# A helical minibinder against phage tail protein E

Our starting design is a 91-residue minibinder that lays two helices against phage tail protein E, from Paracoccaceae. Every structure and outcome here is a computer prediction, with no experiment behind it.

The target: MAKMNTIQLADPLKTDSGKPITELEIMKPTSGALRGLQLAMLQAQDVNQLAKLLPRITRPALTSDQVWELDPADLAAIANRVSLFFMTRDQLAMIQIEHQPG

The starting design: SLSKKELKEMIKIFLKILEKANNNMVSDYFDYQAAIRRAKKLDDDDDDEDDDDDDDEDYKKRKAKYMKKFKKTQKKELEELLELLLEELEN

Structure prediction before any mutation:
């Protein structure tokens, strides 16, 4: 069950408390969390856009600086989970448009 | 309306787009982090100094090994995600 929205970090992030972050939960973004961001750039996995989004949707909440400190493979896994949230909504919207003729 | 077969094909195409975005981003981000590490080396001298500065071929080999390892894991993960997404959309 270890959900599609939970990621184990291959390279844990160090924190001031001394306990590194080894696991992240990626929450489904609200419209507020997407404020000022572009979906197309997030789906292209633009790191600047991800660094603005991830602090709003991760648990524990990352800072932008921590996003830039992630191992590349960990960032890629996180970015994939973010993109999946957007693809699922696009699929549902496409199905509804085809079933609504008038 | 979209059939299950058509939805499956759309998801596969989307995951291939993610795969390409992954590869590009990871490659560029690997280079970015290496550049930051070099800049810190000029200020902070510890670790294997001059390892990367001496030979661009060694850097390219280390990067290629990293990318190969990443792509192997990535394909397995994307296949798992495909199966999970199809199950969710069906239900």
């Amino acid at each position: 069950m270890a959900k599609m929205n939970t990621i184990q970090l291959a390279d844990p992030l160090k924190t001031d408390s001394g306990k590194p972050i080894t696991e992240l939960e990626i929450m489904k973004p609200t419209s507020g969390a997407l404020r000022g961001l572009q979906l197309a750039m997030l789906q292209a996995q633009d790191v600047n856009q991800l660094a603005k989004l991830l602090p709003r949707i991760t648990r524990p909440a990352l800072t932008s600086d921590q996003v830039w400190e992630l191992d590349p493979a960990d960032l890629a896994a996180i970015a994939n989970r973010v993109s999946l949230f957007f693809m699922t909504r696009d699929q549902l919207a496409m199905i509804q448009i085809e079933h609504q003729p008038g | 309306s979209l059939s299950k077969k058509e939805l499956k094909e759309m998801i596969k195409i989307f995951l291939k787009i993610l795969e390409k975005a992954n590869n590009n981003m990871v490659s560029d981000y690997f280079d970015y982090q290496a550049a930051i590490r070099r800049a810190k080396k000029l200020d902070d001298d510890d670790d294997d100094e001059d390892d990367d500065d001496d030979d661009d071929e060694d850097y390219k080999k280390r990067k290629a090994k990293y990318m190969k390892k990443f792509k192997k894991t990535q394909k397995k993960e994307l296949e798992e995600l495909l199966e999970l997404l199809l199950e969710e959309l069906e239900n």

The binder's first helix supplies most of the contacts. Its Met25 sits among the target's Gln45, Val47, Leu75 and Ala76, flanked by the hydrogen-bonding Asn22 and Tyr29. The second helix lies along target residues 71 to 76 and reaches the target's Met4.

We compare each mutant with the working design, the best so far. Mutated positions always belong to the binder, and the partners they touch belong to the target.

## The central pocket and its surroundings

We begin with tyrosine in place of Met25 and phenylalanine in place of Leu81, which raises a flag for a possible large loss of predicted affinity. Met25 filled the central pocket and Leu81 touched the target's Leu84. The mutant has no reliable pose, so we cannot say which larger ring is responsible.

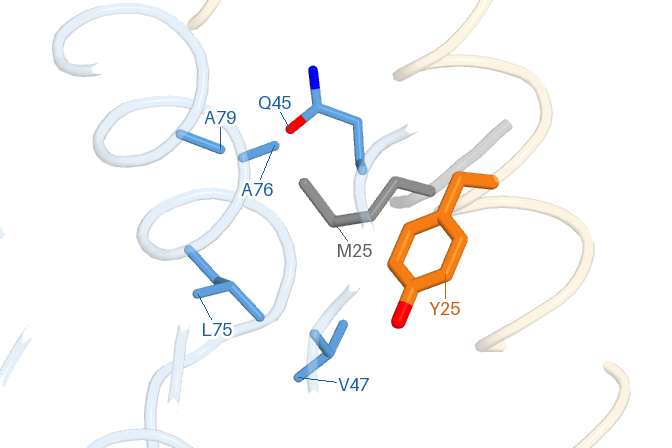
Tyrosine in place of Met25 near Val47, Leu75 and Ala76, with the old side chain gray, the new one orange and target residues blue. Each close-up shows one of several predicted models, with close polar atoms joined by dashes; the discussion ignores those that don't recur across predictions.

Under histidine in place of Tyr32 and isoleucine in place of Leu84, predicted affinity holds steady. Histidine still lies against Trp68 and isoleucine against Met4, so similar side chains seem to do similar jobs. We keep the starting design.

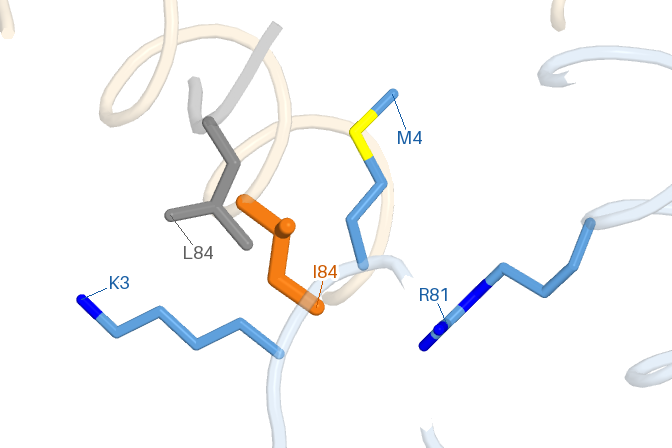
Isoleucine in place of Leu84, with the target's Lys3, Met4 and Arg81.

Next come isoleucine in place of Leu2 and lysine in place of Gln33, with no effect on affinity expected. Position 2 goes from no stable contact to grazing Gln96. Lysine gives up glutamine's contact with Pro72 and trades a hydrogen bond to the Leu70 backbone for one to the Trp68 backbone, apparently an even exchange.

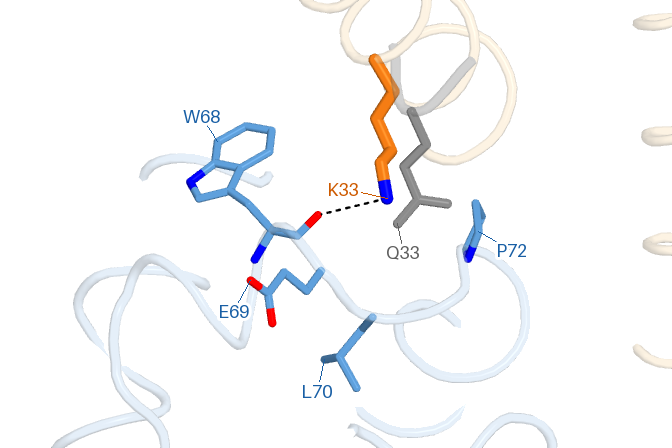
Lysine in place of Gln33, with the target's Trp68, Leu70 and Pro72.

For the mutant with histidine in place of Ser1 and threonine in place of Phe14, predicted binding persists unchanged. Neither residue at position 1 engages the target. Threonine keeps Met87 but loses the target's Leu84, which the binder's Leu18 picks up, so the ring may be dispensable.

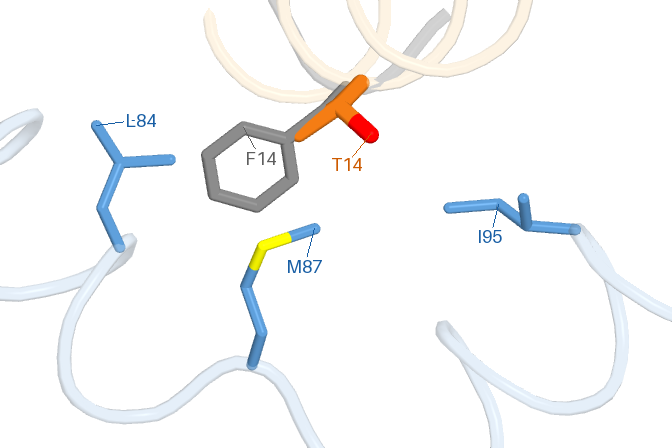
Threonine in place of Phe14 near the target's Leu84, Met87 and Ile95, with the old binder laid onto the new pose.

## Along the first helix

If we put arginine in place of Ile36, modelled binding is likely to be better. Isoleucine had no lasting partner, whereas arginine forms a salt bridge with Asp65 and rests against Trp68. Its long stem and charged tip plausibly suit an aromatic ring beside an acid. The binder's Tyr32 also gains a hydrogen bond to Asn48, though some contacts elsewhere lapse. This becomes the working design.

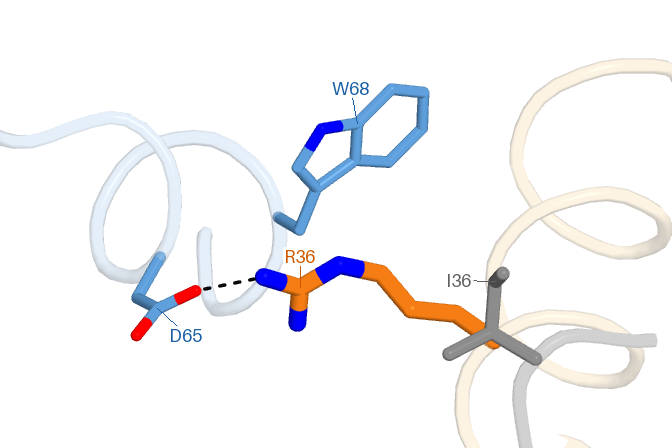
Arginine in place of Ile36 near the target's Asp65 and Trp68, with the old binder laid onto the new pose.

Phenylalanine in place of both Ala21 and Leu84 draws a flag for a possible loss of predicted affinity. The ring at 21 adds Ala44 to the existing Gln45 contact, and the ring at 84 keeps Met4. But the binder's Asn22 loses its backbone hydrogen bond to Gln45, so added bulk may disturb the helix's seating.

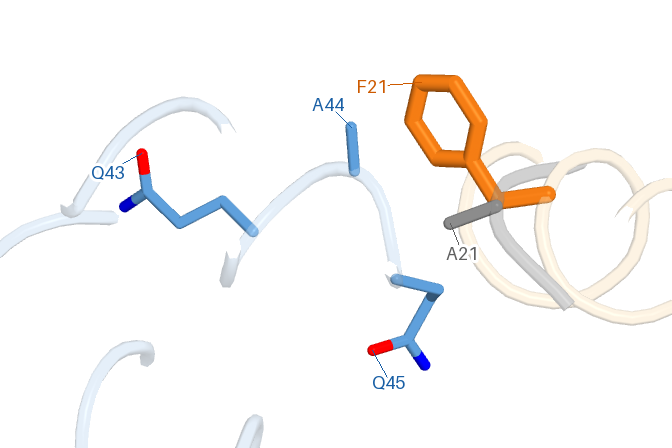
Phenylalanine in place of Ala21, with the target's Gln43, Ala44 and Gln45.

Under tyrosine in place of Met25, this time alone, predicted affinity goes down sharply. Tyrosine keeps methionine's partners and even adds hydrogen bonds to the backbone of Leu75 and Ala76. Yet the binder's Ala21 loses Gln45, Asn22 loses its backbone bond, and Tyr32 leaves Val47. I infer that the rigid ring fits at its neighbors' expense.

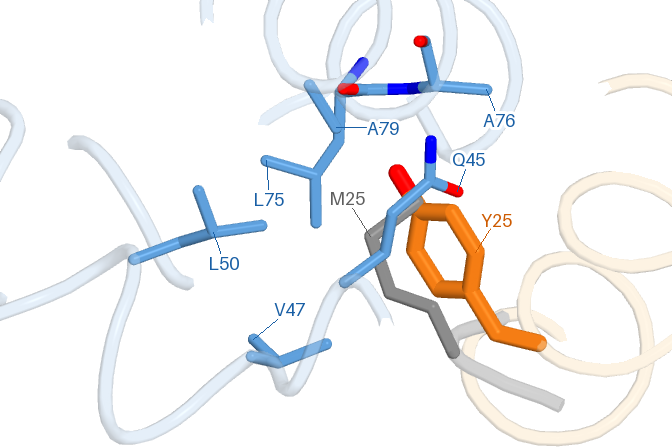
Tyrosine in place of Met25, with the target's Gln45, Val47, Leu75 and Ala76.

With alanine in place of Leu2 and phenylalanine in place of Met25, the expected effect on affinity is strongly detrimental. Position 2 stays unengaged. The ring reaches Leu50 and loses Ala79, and the same neighboring contacts vanish as with tyrosine. That suggests a problem with ring shape, beyond the hydroxyl.

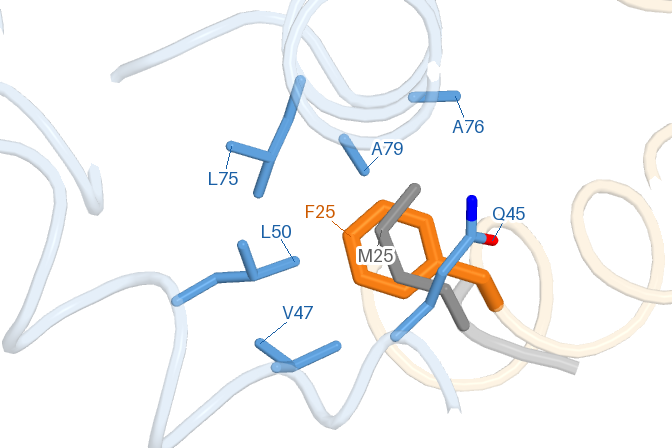
Phenylalanine in place of Met25, with the target's Val47, Leu50, Leu75 and Ala79.

## Around the target's Asn80, Leu84 and Met4

For the mutant with arginine in place of Leu81, predicted binding deteriorates. Leucine only brushed the target's Asn80, Arg81 and Leu84, while arginine makes a hydrogen bond to the Met4 backbone. That bond may not pay for bringing a positive charge near the target's own arginine.

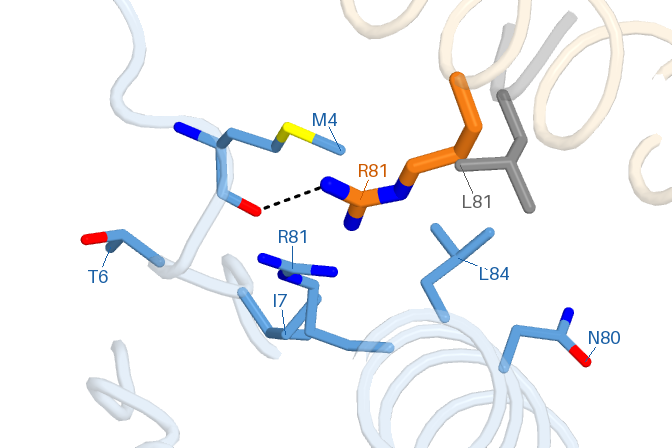
Arginine in place of the binder's Leu81, with the target's Met4, Asn80, Arg81 and Leu84.

If we put serine in place of Glu9 and proline in place of Leu18, modelled binding is likely to be much poorer. Position 9 has no partner either way. Leucine rested on Asn80, while proline merely grazes it and Gln45. Proline lacks the backbone hydrogen a helix needs, making it the likelier cause.

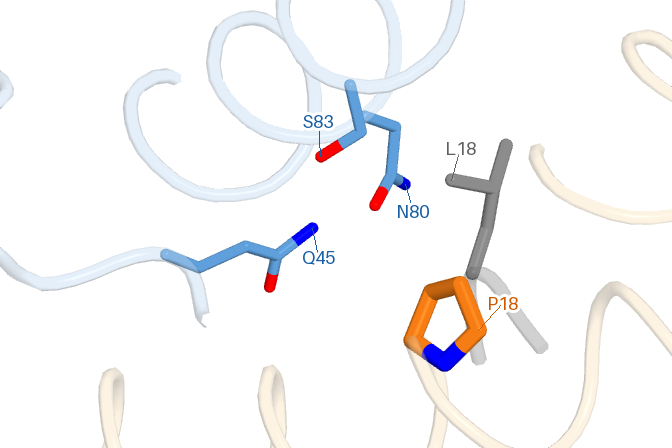
Proline in place of Leu18, with the target's Gln45, Asn80 and Ser83.

Isoleucine in place of Phe14, with asparagine in place of Tyr66, earns a flag for a possible gain in predicted affinity. Position 14 moves from the target's Ser83 and Leu84 to the hydrophobic Leu92. Asparagine lets go of Pro72, which the binder's Phe30 now covers. This repacking may explain the gain, though we cannot divide the credit. Both mutations join the working design.

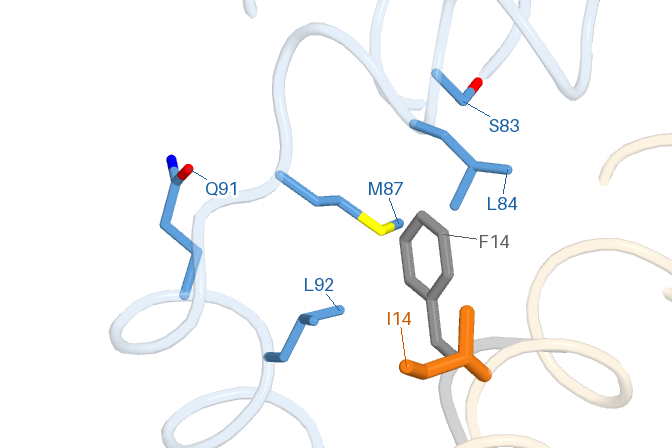
Isoleucine in place of Phe14, with the target's Ser83, Leu84, Met87 and Leu92.

Under tyrosine in place of Ile13 and glycine in place of Leu81, predicted affinity goes down. Ile13 had been touching His99, and Leu81 the target's Met4 and Leu84. Neither replacement holds any contact, and glycine may also loosen the helix.

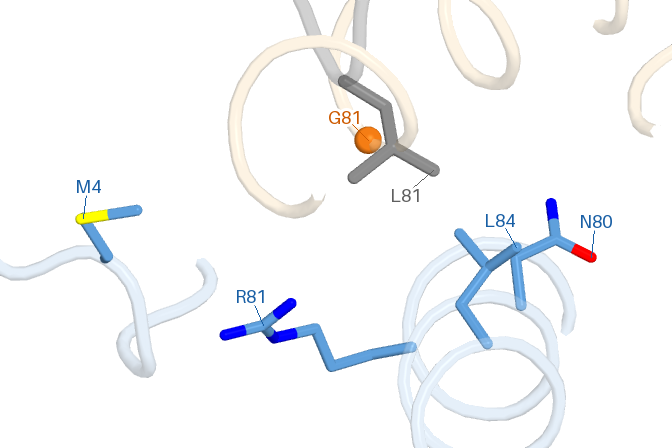
Glycine in place of Leu81, with the target's Met4, Arg81 and Leu84.

With glutamate in place of Leu84, no effect on affinity is expected. Packing against Met4 gives way to a salt bridge with the target's Arg81. The two seem worth about the same, and we keep leucine.

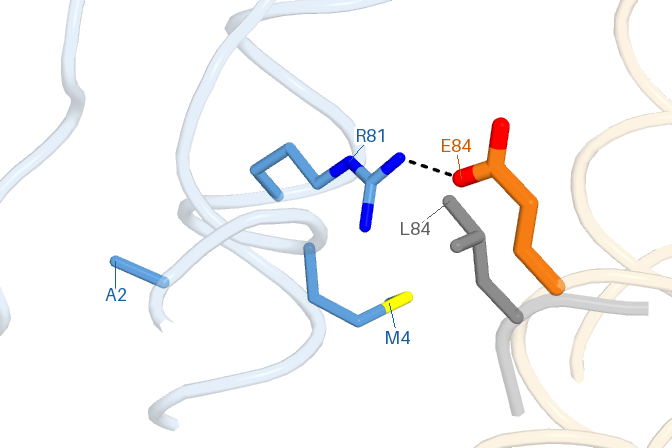
Glutamate in place of the binder's Leu84, with the target's Ala2, Met4 and Arg81.

## The polar contacts beside the pocket

For the mutant with tryptophan in place of Asn22 and glycine in place of Arg36, predicted binding deteriorates severely. No dependable pose emerges. Asparagine had hydrogen bonded to Gln45 and Asn80, and arginine had paired with Asp65. Changing both anchors may be too much, but their shares are unknown.

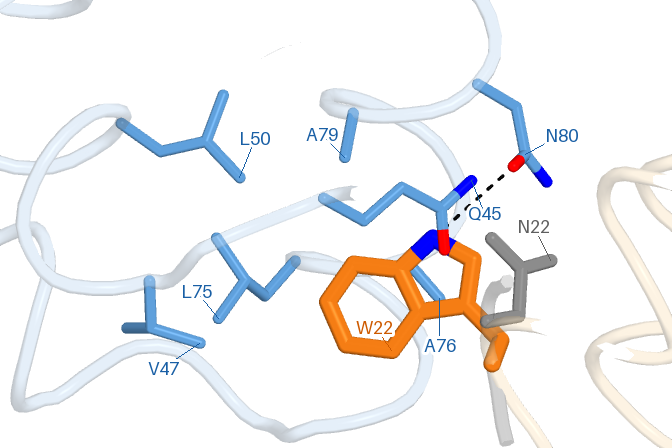
Tryptophan in place of Asn22, with the target's Gln45, Ala76 and Asn80.

If we put serine in place of Ala21 and alanine in place of Arg36, modelled binding is likely to be poorer. Serine preserves the Gln45 contact, but alanine reaches neither Asp65 nor Trp68. That is the likelier cause, given what arginine contributed alone.

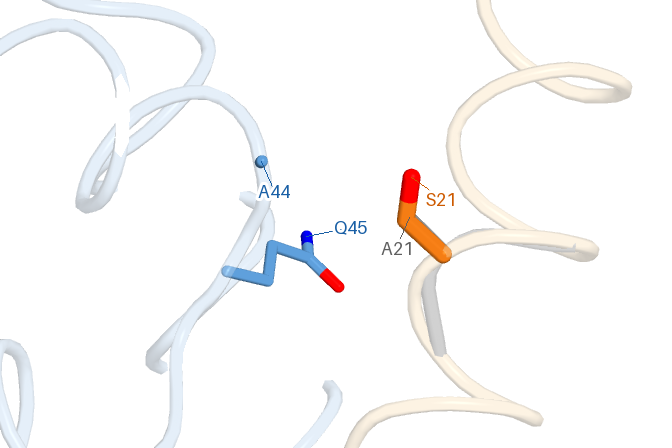
Serine in place of Ala21, with the target's Ala44 and Gln45.

## The pocket at Val47 and Leu75

For leucine in place of Met25, the flag reads little or no change in predicted affinity. Leucine loses Ala76 and Ala79 but keeps Gln45, Val47, Leu50 and Leu75. A nonaromatic hydrophobe of this reach seems sufficient. Methionine stays.

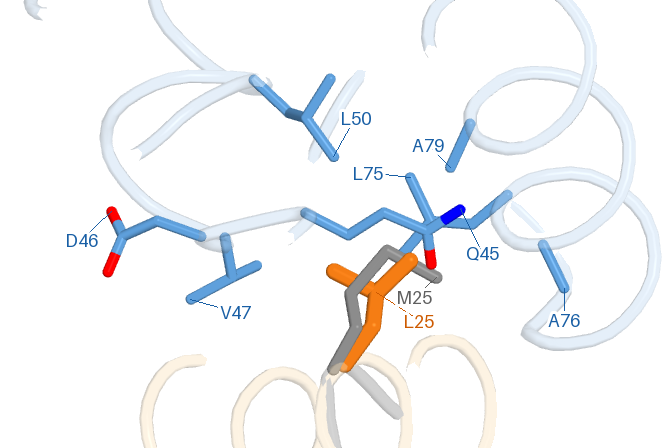
Leucine in place of Met25, with the target's Gln45, Val47, Leu50 and Leu75.

Under threonine in place of Met25 and serine in place of Phe70, predicted affinity goes down steeply. The mutant has no trustworthy pose. Small polar residues replace both the pocket filling and the ring over Pro72, Ala73 and Ala76, and either loss could matter.

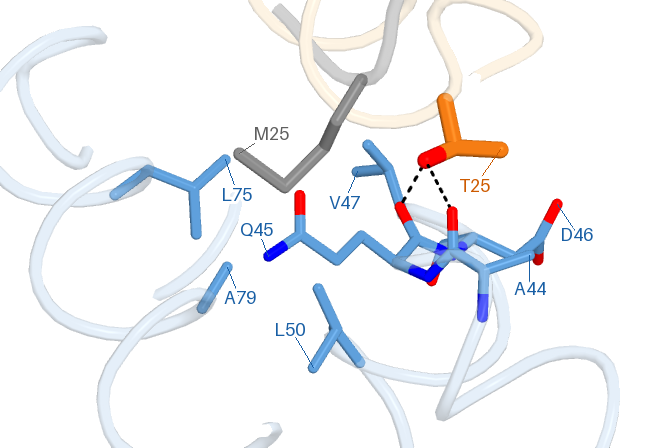
Threonine in place of Met25, with the target's Gln45, Val47, Leu50 and Leu75.

With valine in place of Met25 and tyrosine in place of Leu84, the expected effect on affinity is strongly detrimental. Tyrosine keeps Met4, but valine holds only Gln45 and Val47. It is probably too short to reach Leu50 and Leu75, although the pairing leaves some doubt.

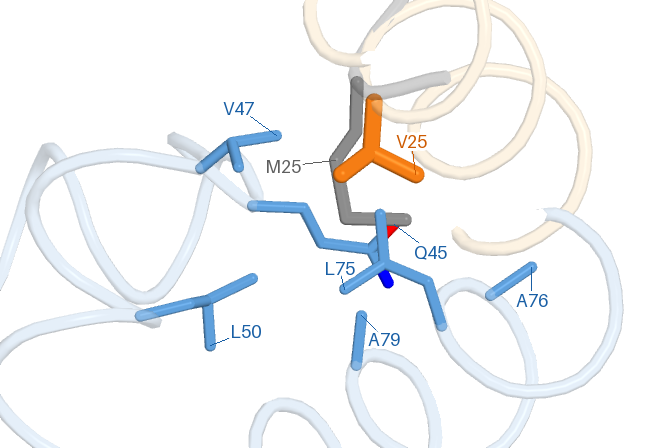
Valine in place of Met25, with the target's Gln45, Val47, Leu50 and Leu75.

## Along the second helix

For the mutant with arginine in place of Thr73 and alanine in place of Glu88, predicted binding improves. Threonine only skimmed Ala73, while arginine lies against it and forms a salt bridge with Asp71. Position 88, previously unengaged, just grazes Met4. The salt bridge is the plausible source of the gain, though neither mutation is isolated, and the binder's Glu77 now sits near the like-charged Asp74. We keep both mutations.

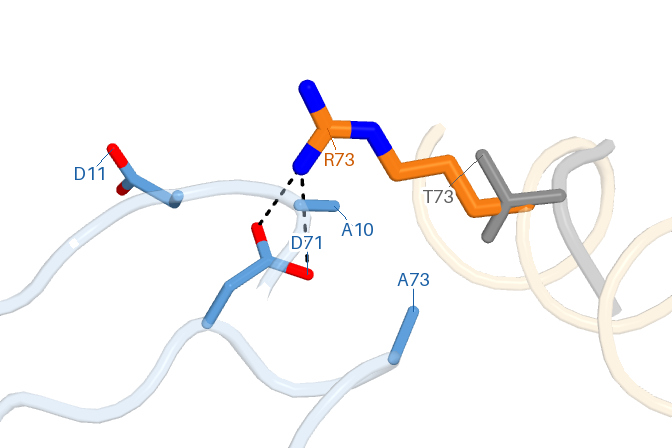
Arginine in place of Thr73, with the target's Asp71 and Ala73.

## What this target asks of a binder

The best design carries Ile14, Arg36, Asn66, Arg73 and Ala88. It is predicted to bind far better than the start, with a confidently modelled interface.

Its sequence: SLSKKELKEMIKIILKILEKANNNMVSDYFDYQAARRRAKKLDDDDDDEDDDDDDDEDYKKRKAKNMKKFKKRQKKELEELLELLLEALEN

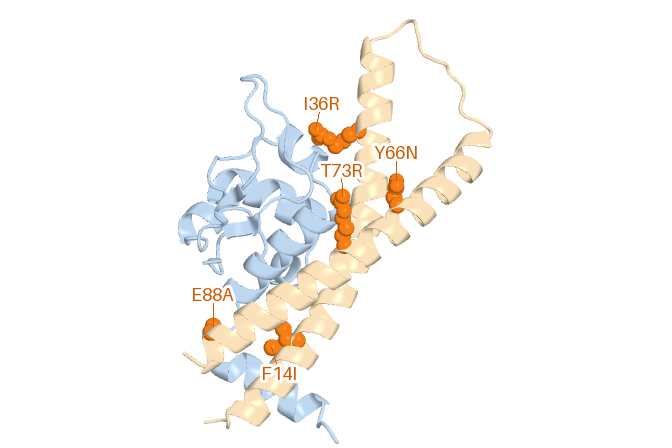
The final complex, with the target pale blue, the binder pale orange and side chains that differ from the start as orange spheres.

The predictions favor methionine or leucine at binder position 25, reaching the target's Val47, Leu50 and Leu75. Around it, the best model retains Asn22 bonded to Gln45 and Asn80, Tyr29 bonded to the backbone around Trp68, and Phe70 covering Pro72, though none is varied alone. At the edges, the predictions favor arginine at 36 for Asp65 and Trp68 and, less certainly, at 73 for Asp71. On the binder, isoleucine suits position 14 and leucine suits 81, while 84 accepts leucine, isoleucine or glutamate.

They disfavor aromatic rings at 25 and arginine at 81. From paired mutations, they also caution against short side chains at 25 or 36, bulk at 21 or 22, and proline or glycine within the contacting helices.